# Mutating a minibinder against flavodoxin

Target, a flavodoxin from the Terrabacteria group: MSKIAVVYWSGTGNTEAMAEEIAKTCNADLYQSSKFNSDFVSNYEAIAFGCPSMGAEVLEEDDFAPMFDSVKGKLSGKKVALFGSYDWGDGEWMRNWQAECVELGAVMVSEGLICHLTPDEEGLAACRQLAEKLAL

Starting binder, 94 residues: SKEELAERILNIMRRWRAEALAMGSIIGSAELIRKYFNELVEEFSGELQDPKVKRKIEELKEELEKTEDPREAYHLLLELVRVITKALKIKVFQ

The predicted pose of the binder on its target:
Amino acid sequence: MSKIAVVYWSGTGNTEAMAEEIAKTCNADLYQSSKFNSDFVSNYEAIAFGCPSMGAEVLEEDDFAPMFDSVKGKLSGKKVALFGSYDWGDGEWMRNWQAECVELGAVMVSEGLICHLTPDEEGLAACRQLAEKLAL
Amino acid sequence: SKEELAERILNIMRRWRAEALAMGSIIGSAELIRKYFNELVEEFSGELQDPKVKRKIEELKEELEKTEDPREAYHLLLELVRVITKALKIKVFQ
Repeated sequence: MSKIAVVYWSGTGNTEAMAEEIAKTCNADLYQSSKFNSDFVSNYEAIAFGCPSMGAEVLEEDDFAPMFDSVKGKLSGKKVALFGSYDWGDGEWMRNWQAECVELGAVMVSEGLICHLTPDEEGLAACRQLAEKLAL
Repeated sequence: SKEELAERILNIMRRWRAEALAMGSIIGSAELIRKYFNELVEEFSGELQDPKVKRKIEELKEELEKTEDPREAYHLLLELVRVITKALKIKVFQ
């Protein structure tokens, strides 16, 4: 079992590509959001959460948000990274999400990582850098 | 199809984004947002027949007509997208 988890939701595959690059780089256990819950949180020293902007600057509401709600009471003191893709806007969902994690007491490894649509090579390199920070 | 409905939303929102960026803004002006808000309403007028949905859209339109702040106008546009996607039971995501 790895000391790092990557937990994500993806609709069109853009956030999934980010999640896979991060997990590969830091040898994390990879979960879709429907497979993760609060029982797993104590197993991991660091967790990266990934969710795209759902068009209205919100987290995905059917699977991801309920999962995140179930774990957020256990994030105080935990190393956390955030990531996701977007199409329009300027990352408001990520700024709000980061602020929530800070208020919960999570130890944020960096600013949340955003990628416009499908990650290109620069976007994948940023995912690898985020993964390296998770592993420290 | 639901894929076609989602693509119709995406096409309008991407045109709005491109026009906003061309004027040096990420979200554009309240005036630009009103233009695309109205375009979305017209694009889906045939599909959005539920009186409760129509009333919500009119409420948003009235608020948008009074709004001069681009960020507030942007949030009203996003709420319209949310109303449309929920009414049509589709998801628009990146």

The site consists mostly of target loops: one carries G11 and T12, another P52 through D62, and a third D87 through D90, including the aromatic W88. Many of its side chains are acidic. The binder meets it mainly with helix 1, helix 4 and its tail, residues 91–94.

All structures and effects on binding here are computed, not measured. Every mutation is made in the incumbent, the best binder so far, and judged against it.

## The tail and helix 4

Does the L78→M + F93→E + Q94→A design bind more tightly than the starting binder? Yes, it is predicted to, and it becomes the incumbent. Binder M78 trades target E57 for W88. E93 gives up phenylalanine's packing against target W9, G11 and M54 but hydrogen-bonds to T12 and S85, while A94 pairs backbones with target S53 and D87–G89. No single mutation can take the credit.

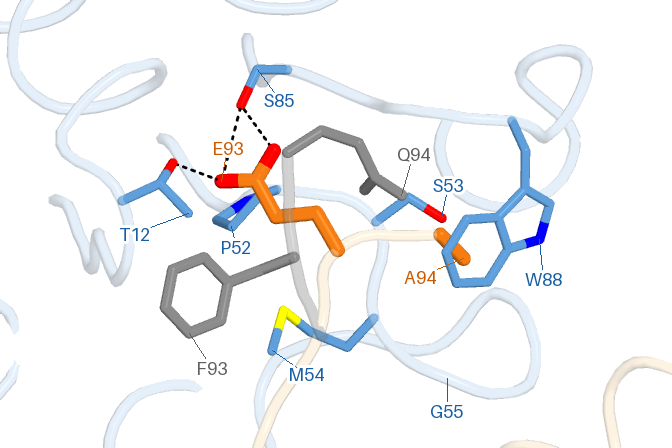
Q94→A and F93→E, with the old binder laid onto the new pose, old side chains in gray, new ones in orange, and target residues including T12, S53 and W88 in blue. The close-ups each come from a single predicted structure, whose polar contacts are dashed; the text counts only contacts that most of the models share.

Does K86→Q bring about stronger binding? No; predicted binding about matches the incumbent's, and lysine stays. Glutamine only grazes target E61, so the lost salt bridge seems dispensable, perhaps because binder R82 also pairs with E61.

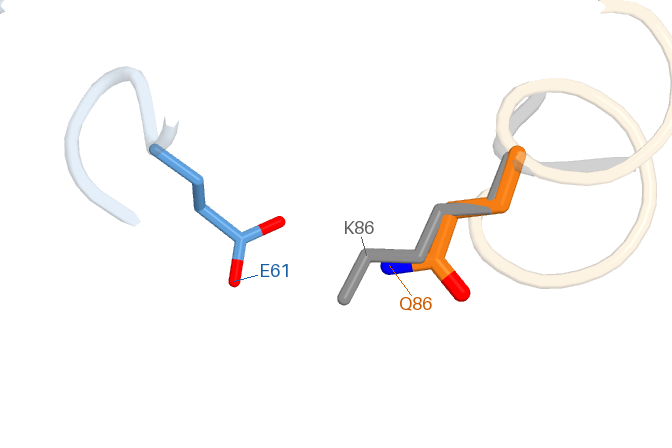
K86→Q beside target E61.

What does V92→Y do to the interaction? It loosens the modelled interaction greatly. Tyrosine keeps valine's contact with target W88 and adds G55, but binder L10 loses W88. The larger ring may disturb the packing around that tryptophan.

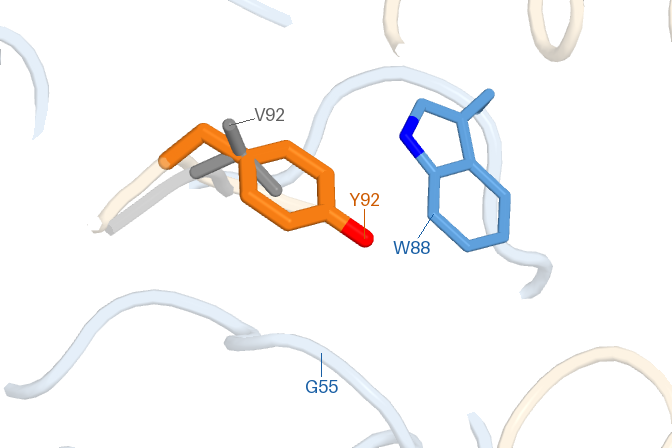
V92→Y with target G55 and W88.

## The helices around target W88 and E57

Does the R17→G design bind more tightly? No; predicted binding is weaker. Arginine lies against target W88 and hydrogen-bonds to the backbone of W88 and G89. Glycine makes no lasting contact, and packing gained elsewhere apparently cannot compensate.

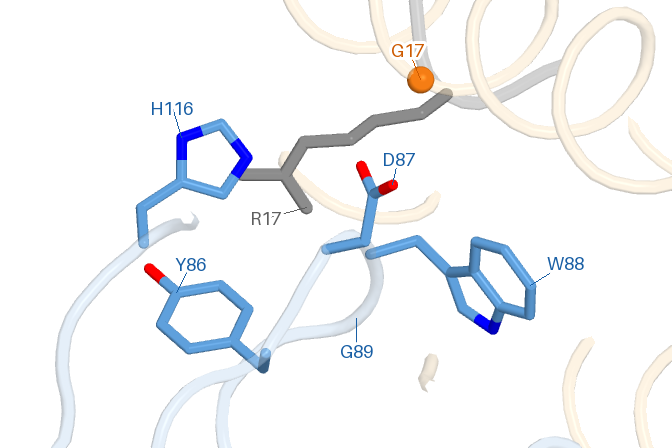
R17→G with target Y86–G89 and H116.

Does M78→I strengthen binding? Yes, stronger binding is predicted, and this design becomes the incumbent. Isoleucine keeps methionine's contacts with target A56 and W88 and adds E57. Its branched, less flexible side chain may fit this patch more snugly.

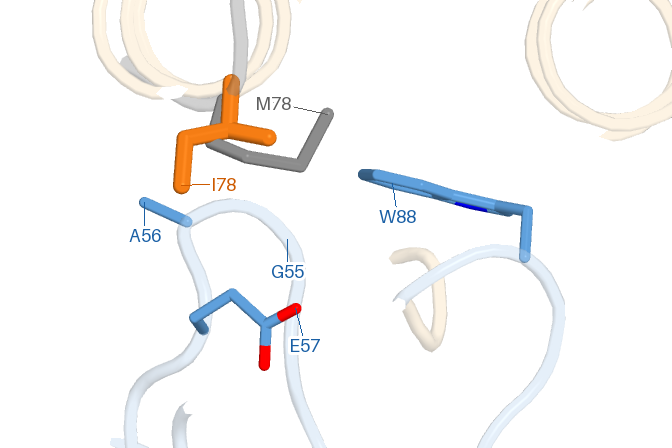
M78→I with target G55, A56, E57 and W88.

What does R17→S + Y74→L + R82→F do to the interaction? It loosens it greatly in the prediction. The mutations remove side chains that hydrogen-bond to target E57 (binder Y74), pair with target E61 (binder R82) and skim target W88 (binder R17). The new binder cannot be placed reliably, so there are no new contacts to interpret.

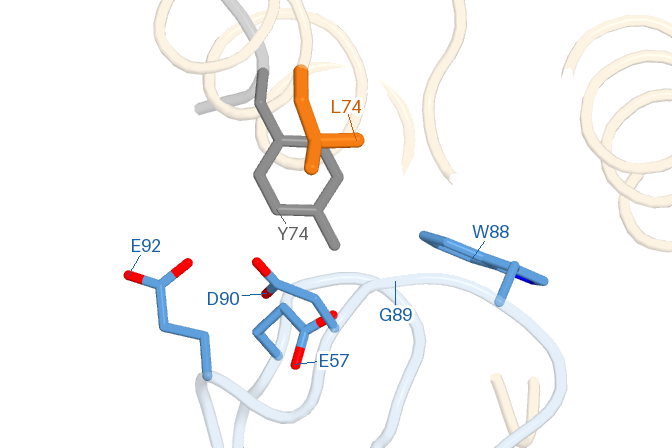
Y74→L with target E57, W88 and E92.

Does the Y74→F design bind more tightly? No; predicted binding is far weaker. The ring still rests against target E57, but the hydrogen bond disappears with the hydroxyl, suggesting that this bond matters a great deal.

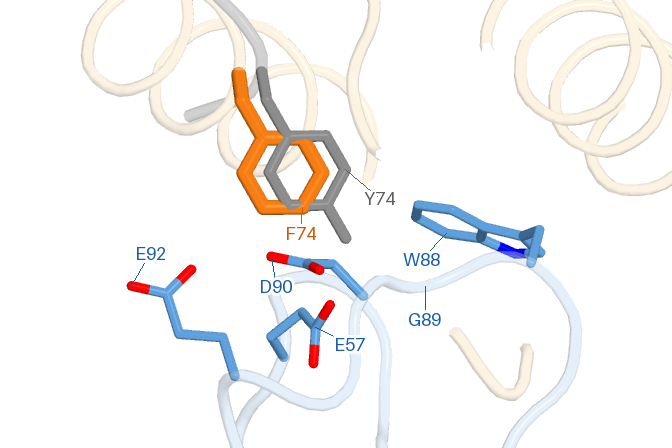
Y74→F with target E57, W88 and E92.

## The binder's C-terminus and the target's D87–E92 stretch

Does A94→Q bring about stronger binding? No; computed binding is about level, and alanine stays. Glutamine keeps the backbone pairing with target S53, reaches the D87–G89 backbone through its side chain instead, and adds bonds to S53, M54 and E57. The cost of stripping water from an amide may offset these gains.

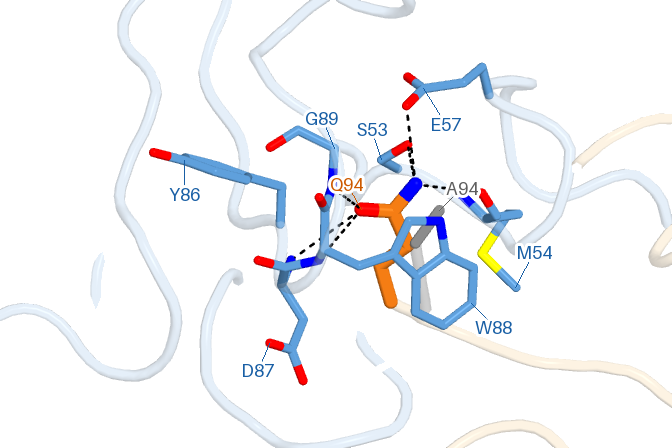
A94→Q with target S53, M54, E57 and Y86–G89.

What does R71→M do to the interaction? Nothing notable; the predicted interaction holds, and arginine stays. Methionine loses the salt bridges with target D90 and E92 but also removes a positive charge near target R95. The two effects may cancel.

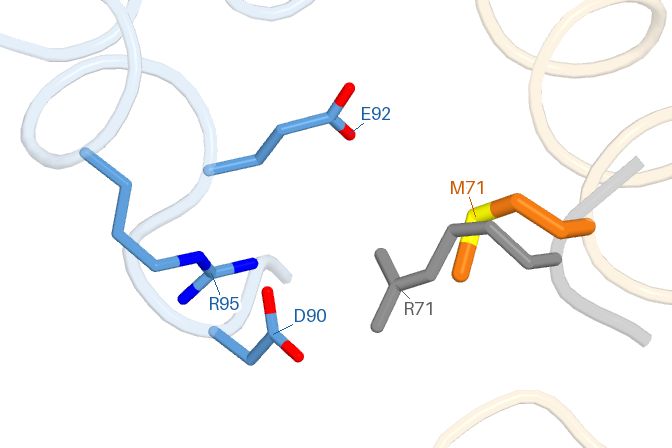
R71→M with target D90, E92 and R95.

Does the W16→F design bind more tightly? No, modelled binding is essentially unchanged, and the incumbent stands. The smaller ring loses steady contact with target W88, while binder I27 picks up target D90. The lost packing seems either minor or compensated.

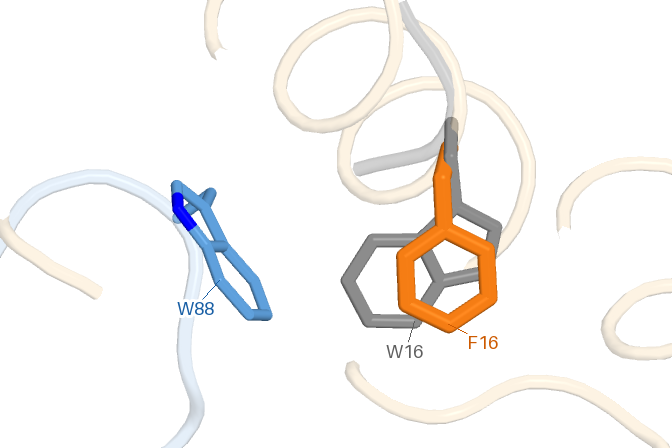
W16→F with target W88.

Does R14→N + I26→Y + I78→M strengthen binding? No, predicted binding weakens sharply. Binder position 14 loses its salt bridge with target D87, and position 78 its contact with target E57. New bonds from binder Y26 and M78 to the backbone of target G89 and A56 apparently fall short. Methionine has already fared worse than isoleucine at 78, but each mutation's share is unknown.

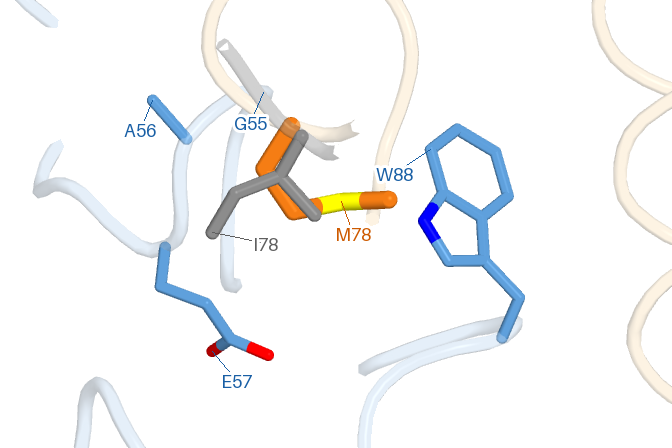
I78→M with target G55, A56, E57 and W88.

## The tail against target T12 and M54

What does A94→Y do to the interaction? It greatly loosens the computed interaction. Tyrosine packs widely, but its backbone bonds to target T12 and N14 instead of S53 and D87–G89. Binder V92 and E93 also lose their bonds to target G55 and T12, so the bulk probably displaces the tail.

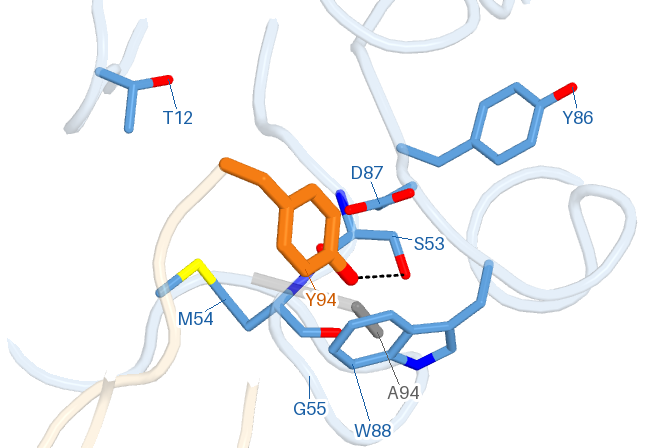
A94→Y, with the old binder laid onto the new pose, among target T12, S53–G55 and Y86–W88.

Does the E93→P design bind more tightly? Yes, it is predicted to, and it becomes the incumbent. Proline gives up hydrogen bonds to target T12, S85 and W88 and nestles against W9, G11 and M54, while the backbone of binder A94 gains a bond to target T12. A compact nonpolar ring may suit this patch and steady the tail.

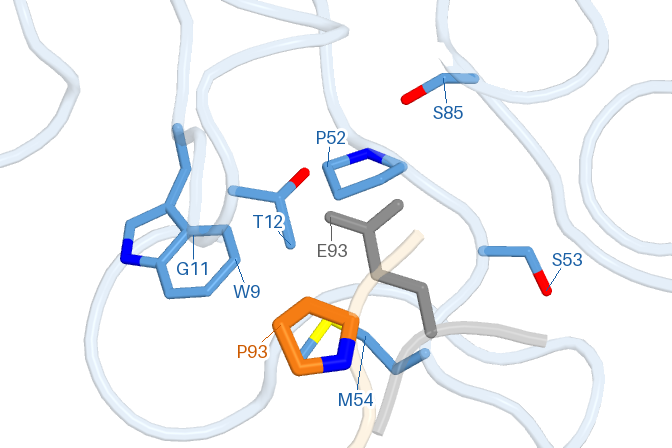
E93→P with target W9, G11, T12, M54 and S85.

Does I26→S + Y74→K + P93→E bring about stronger binding? No, predicted binding falls steeply. Binder S26 loses most packing against target G89 and D90. K74 swaps tyrosine's hydrogen bond and packing for salt bridges with target E57 and E92, and binder E93 again trades proline's packing for polar contacts. That reversal probably contributes, though the effects cannot be separated.

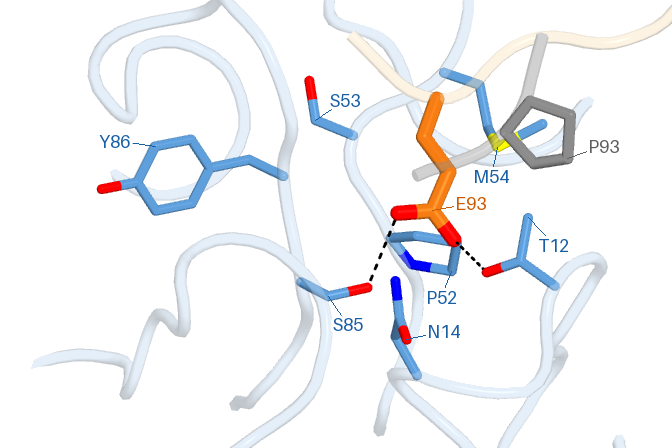
P93→E with target T12, P52, M54 and S85.

What does R17→H + V92→M + A94→Y do to the interaction? It loosens the modelled interaction greatly. Binder H17 still touches target W88 but lacks arginine's bonds to D87 and H116, and binder M92 loses target W88. Y94 lies against target M54 and G55, while binder P93 leaves target W9 and G11. Tyrosine at 94, already harmful alone, is one plausible cause.

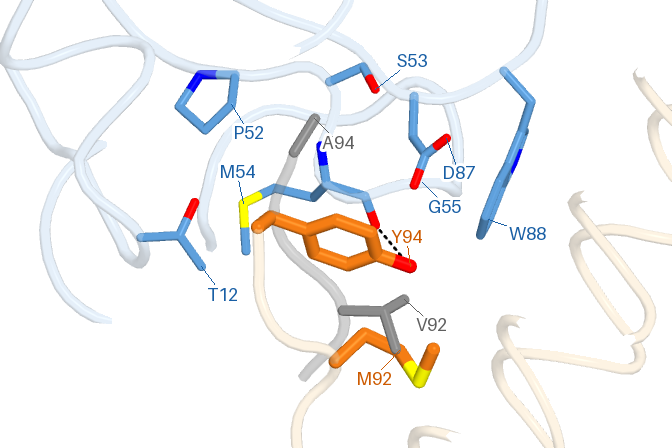
A94→Y and V92→M with target T12, M54, G55 and W88.

Does the K91→P design bind more tightly? No; binding is expected to be weaker. Lysine rests on target M54 and forms salt bridges with E60 and D62, whereas proline merely brushes M54. Losing the charge beside this acidic pair is a likely reason.

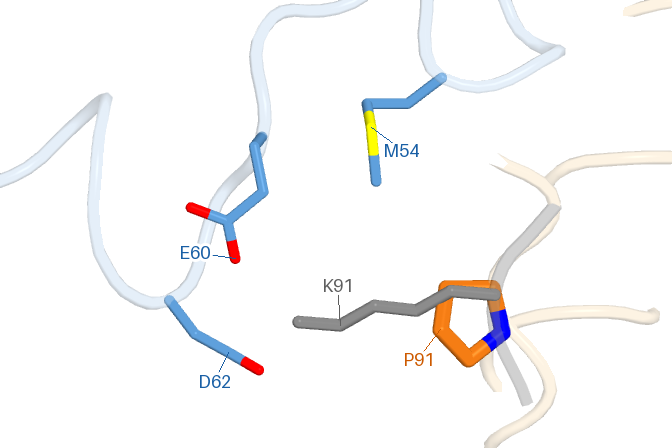
K91→P with target M54, E60 and D62.

## Helix 1 and the tail around target W88

Does R17→L strengthen binding? No, predicted binding weakens. Leucine keeps contact with target W88 but cannot hydrogen-bond to H116 or the D87 backbone, and binder V92 loses target W88. Together with the glycine design, this suggests that arginine's polar tip matters.

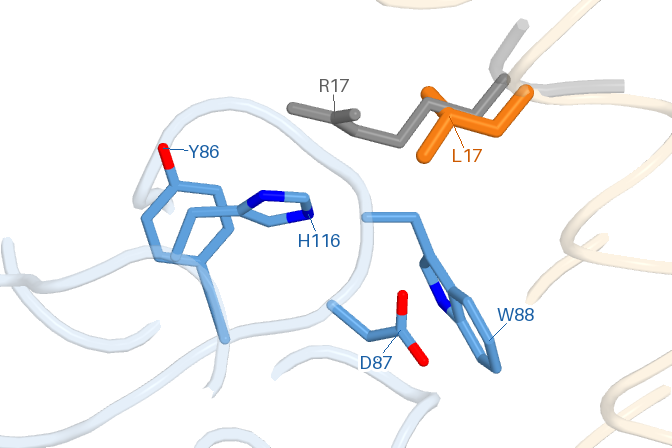
R17→L with target Y86, D87, W88 and H116.

What does R14→H + V92→Y + P93→W do to the interaction? It loosens it greatly in the prediction. Binder H14 replaces the salt bridge to target D87 with a hydrogen bond, Y92 adds bonds to target G55 and W88, and W93 covers proline's patch plus target T12. Binder L10 loses target W88, as with V92→Y alone, making that mutation a suspect.

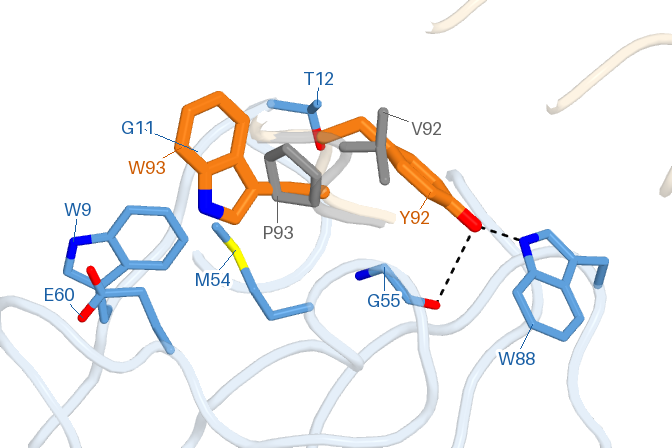
P93→W and V92→Y with target W9, M54, G55 and W88.

## The whole interface

The best design carries L78→I + F93→P + Q94→A and is predicted to bind far more strongly than the starting binder, with a confidently modelled interface.

Its sequence: SKEELAERILNIMRRWRAEALAMGSIIGSAELIRKYFNELVEEFSGELQDPKVKRKIEELKEELEKTEDPREAYHLLIELVRVITKALKIKVPA

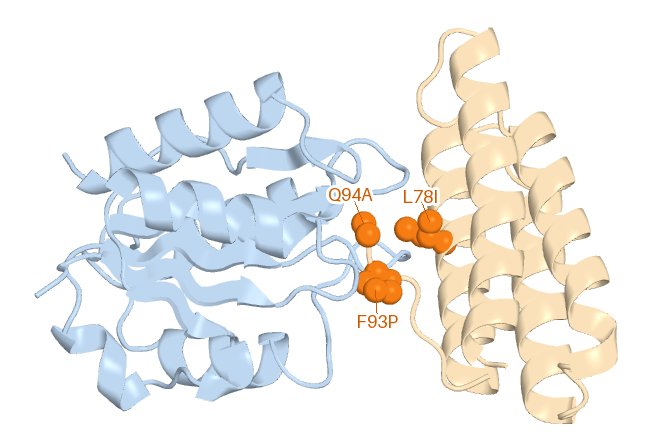
The final complex, with the target in pale blue, the binder in pale orange and side chains that differ from the start as orange spheres.

On the binder's helices, the predictions favor tyrosine at 74, whose hydroxyl bonds to target E57, and arginine at 17, which both touches target W88 and bonds to its loop. At 78, against target A56 and E57, they prefer isoleucine to methionine. In the tail they favor lysine at 91 for target E60 and D62, compact valine at 92 beside target W88, proline at 93 against target W9 and M54, and alanine or glutamine at 94, where the backbone makes hydrogen bonds.

Binder positions 16, 71 and 86 each tolerate the one substitution tried. The predictions argue against tyrosine at 92 or 94, and against removing the polar groups at 17, 74 or 91.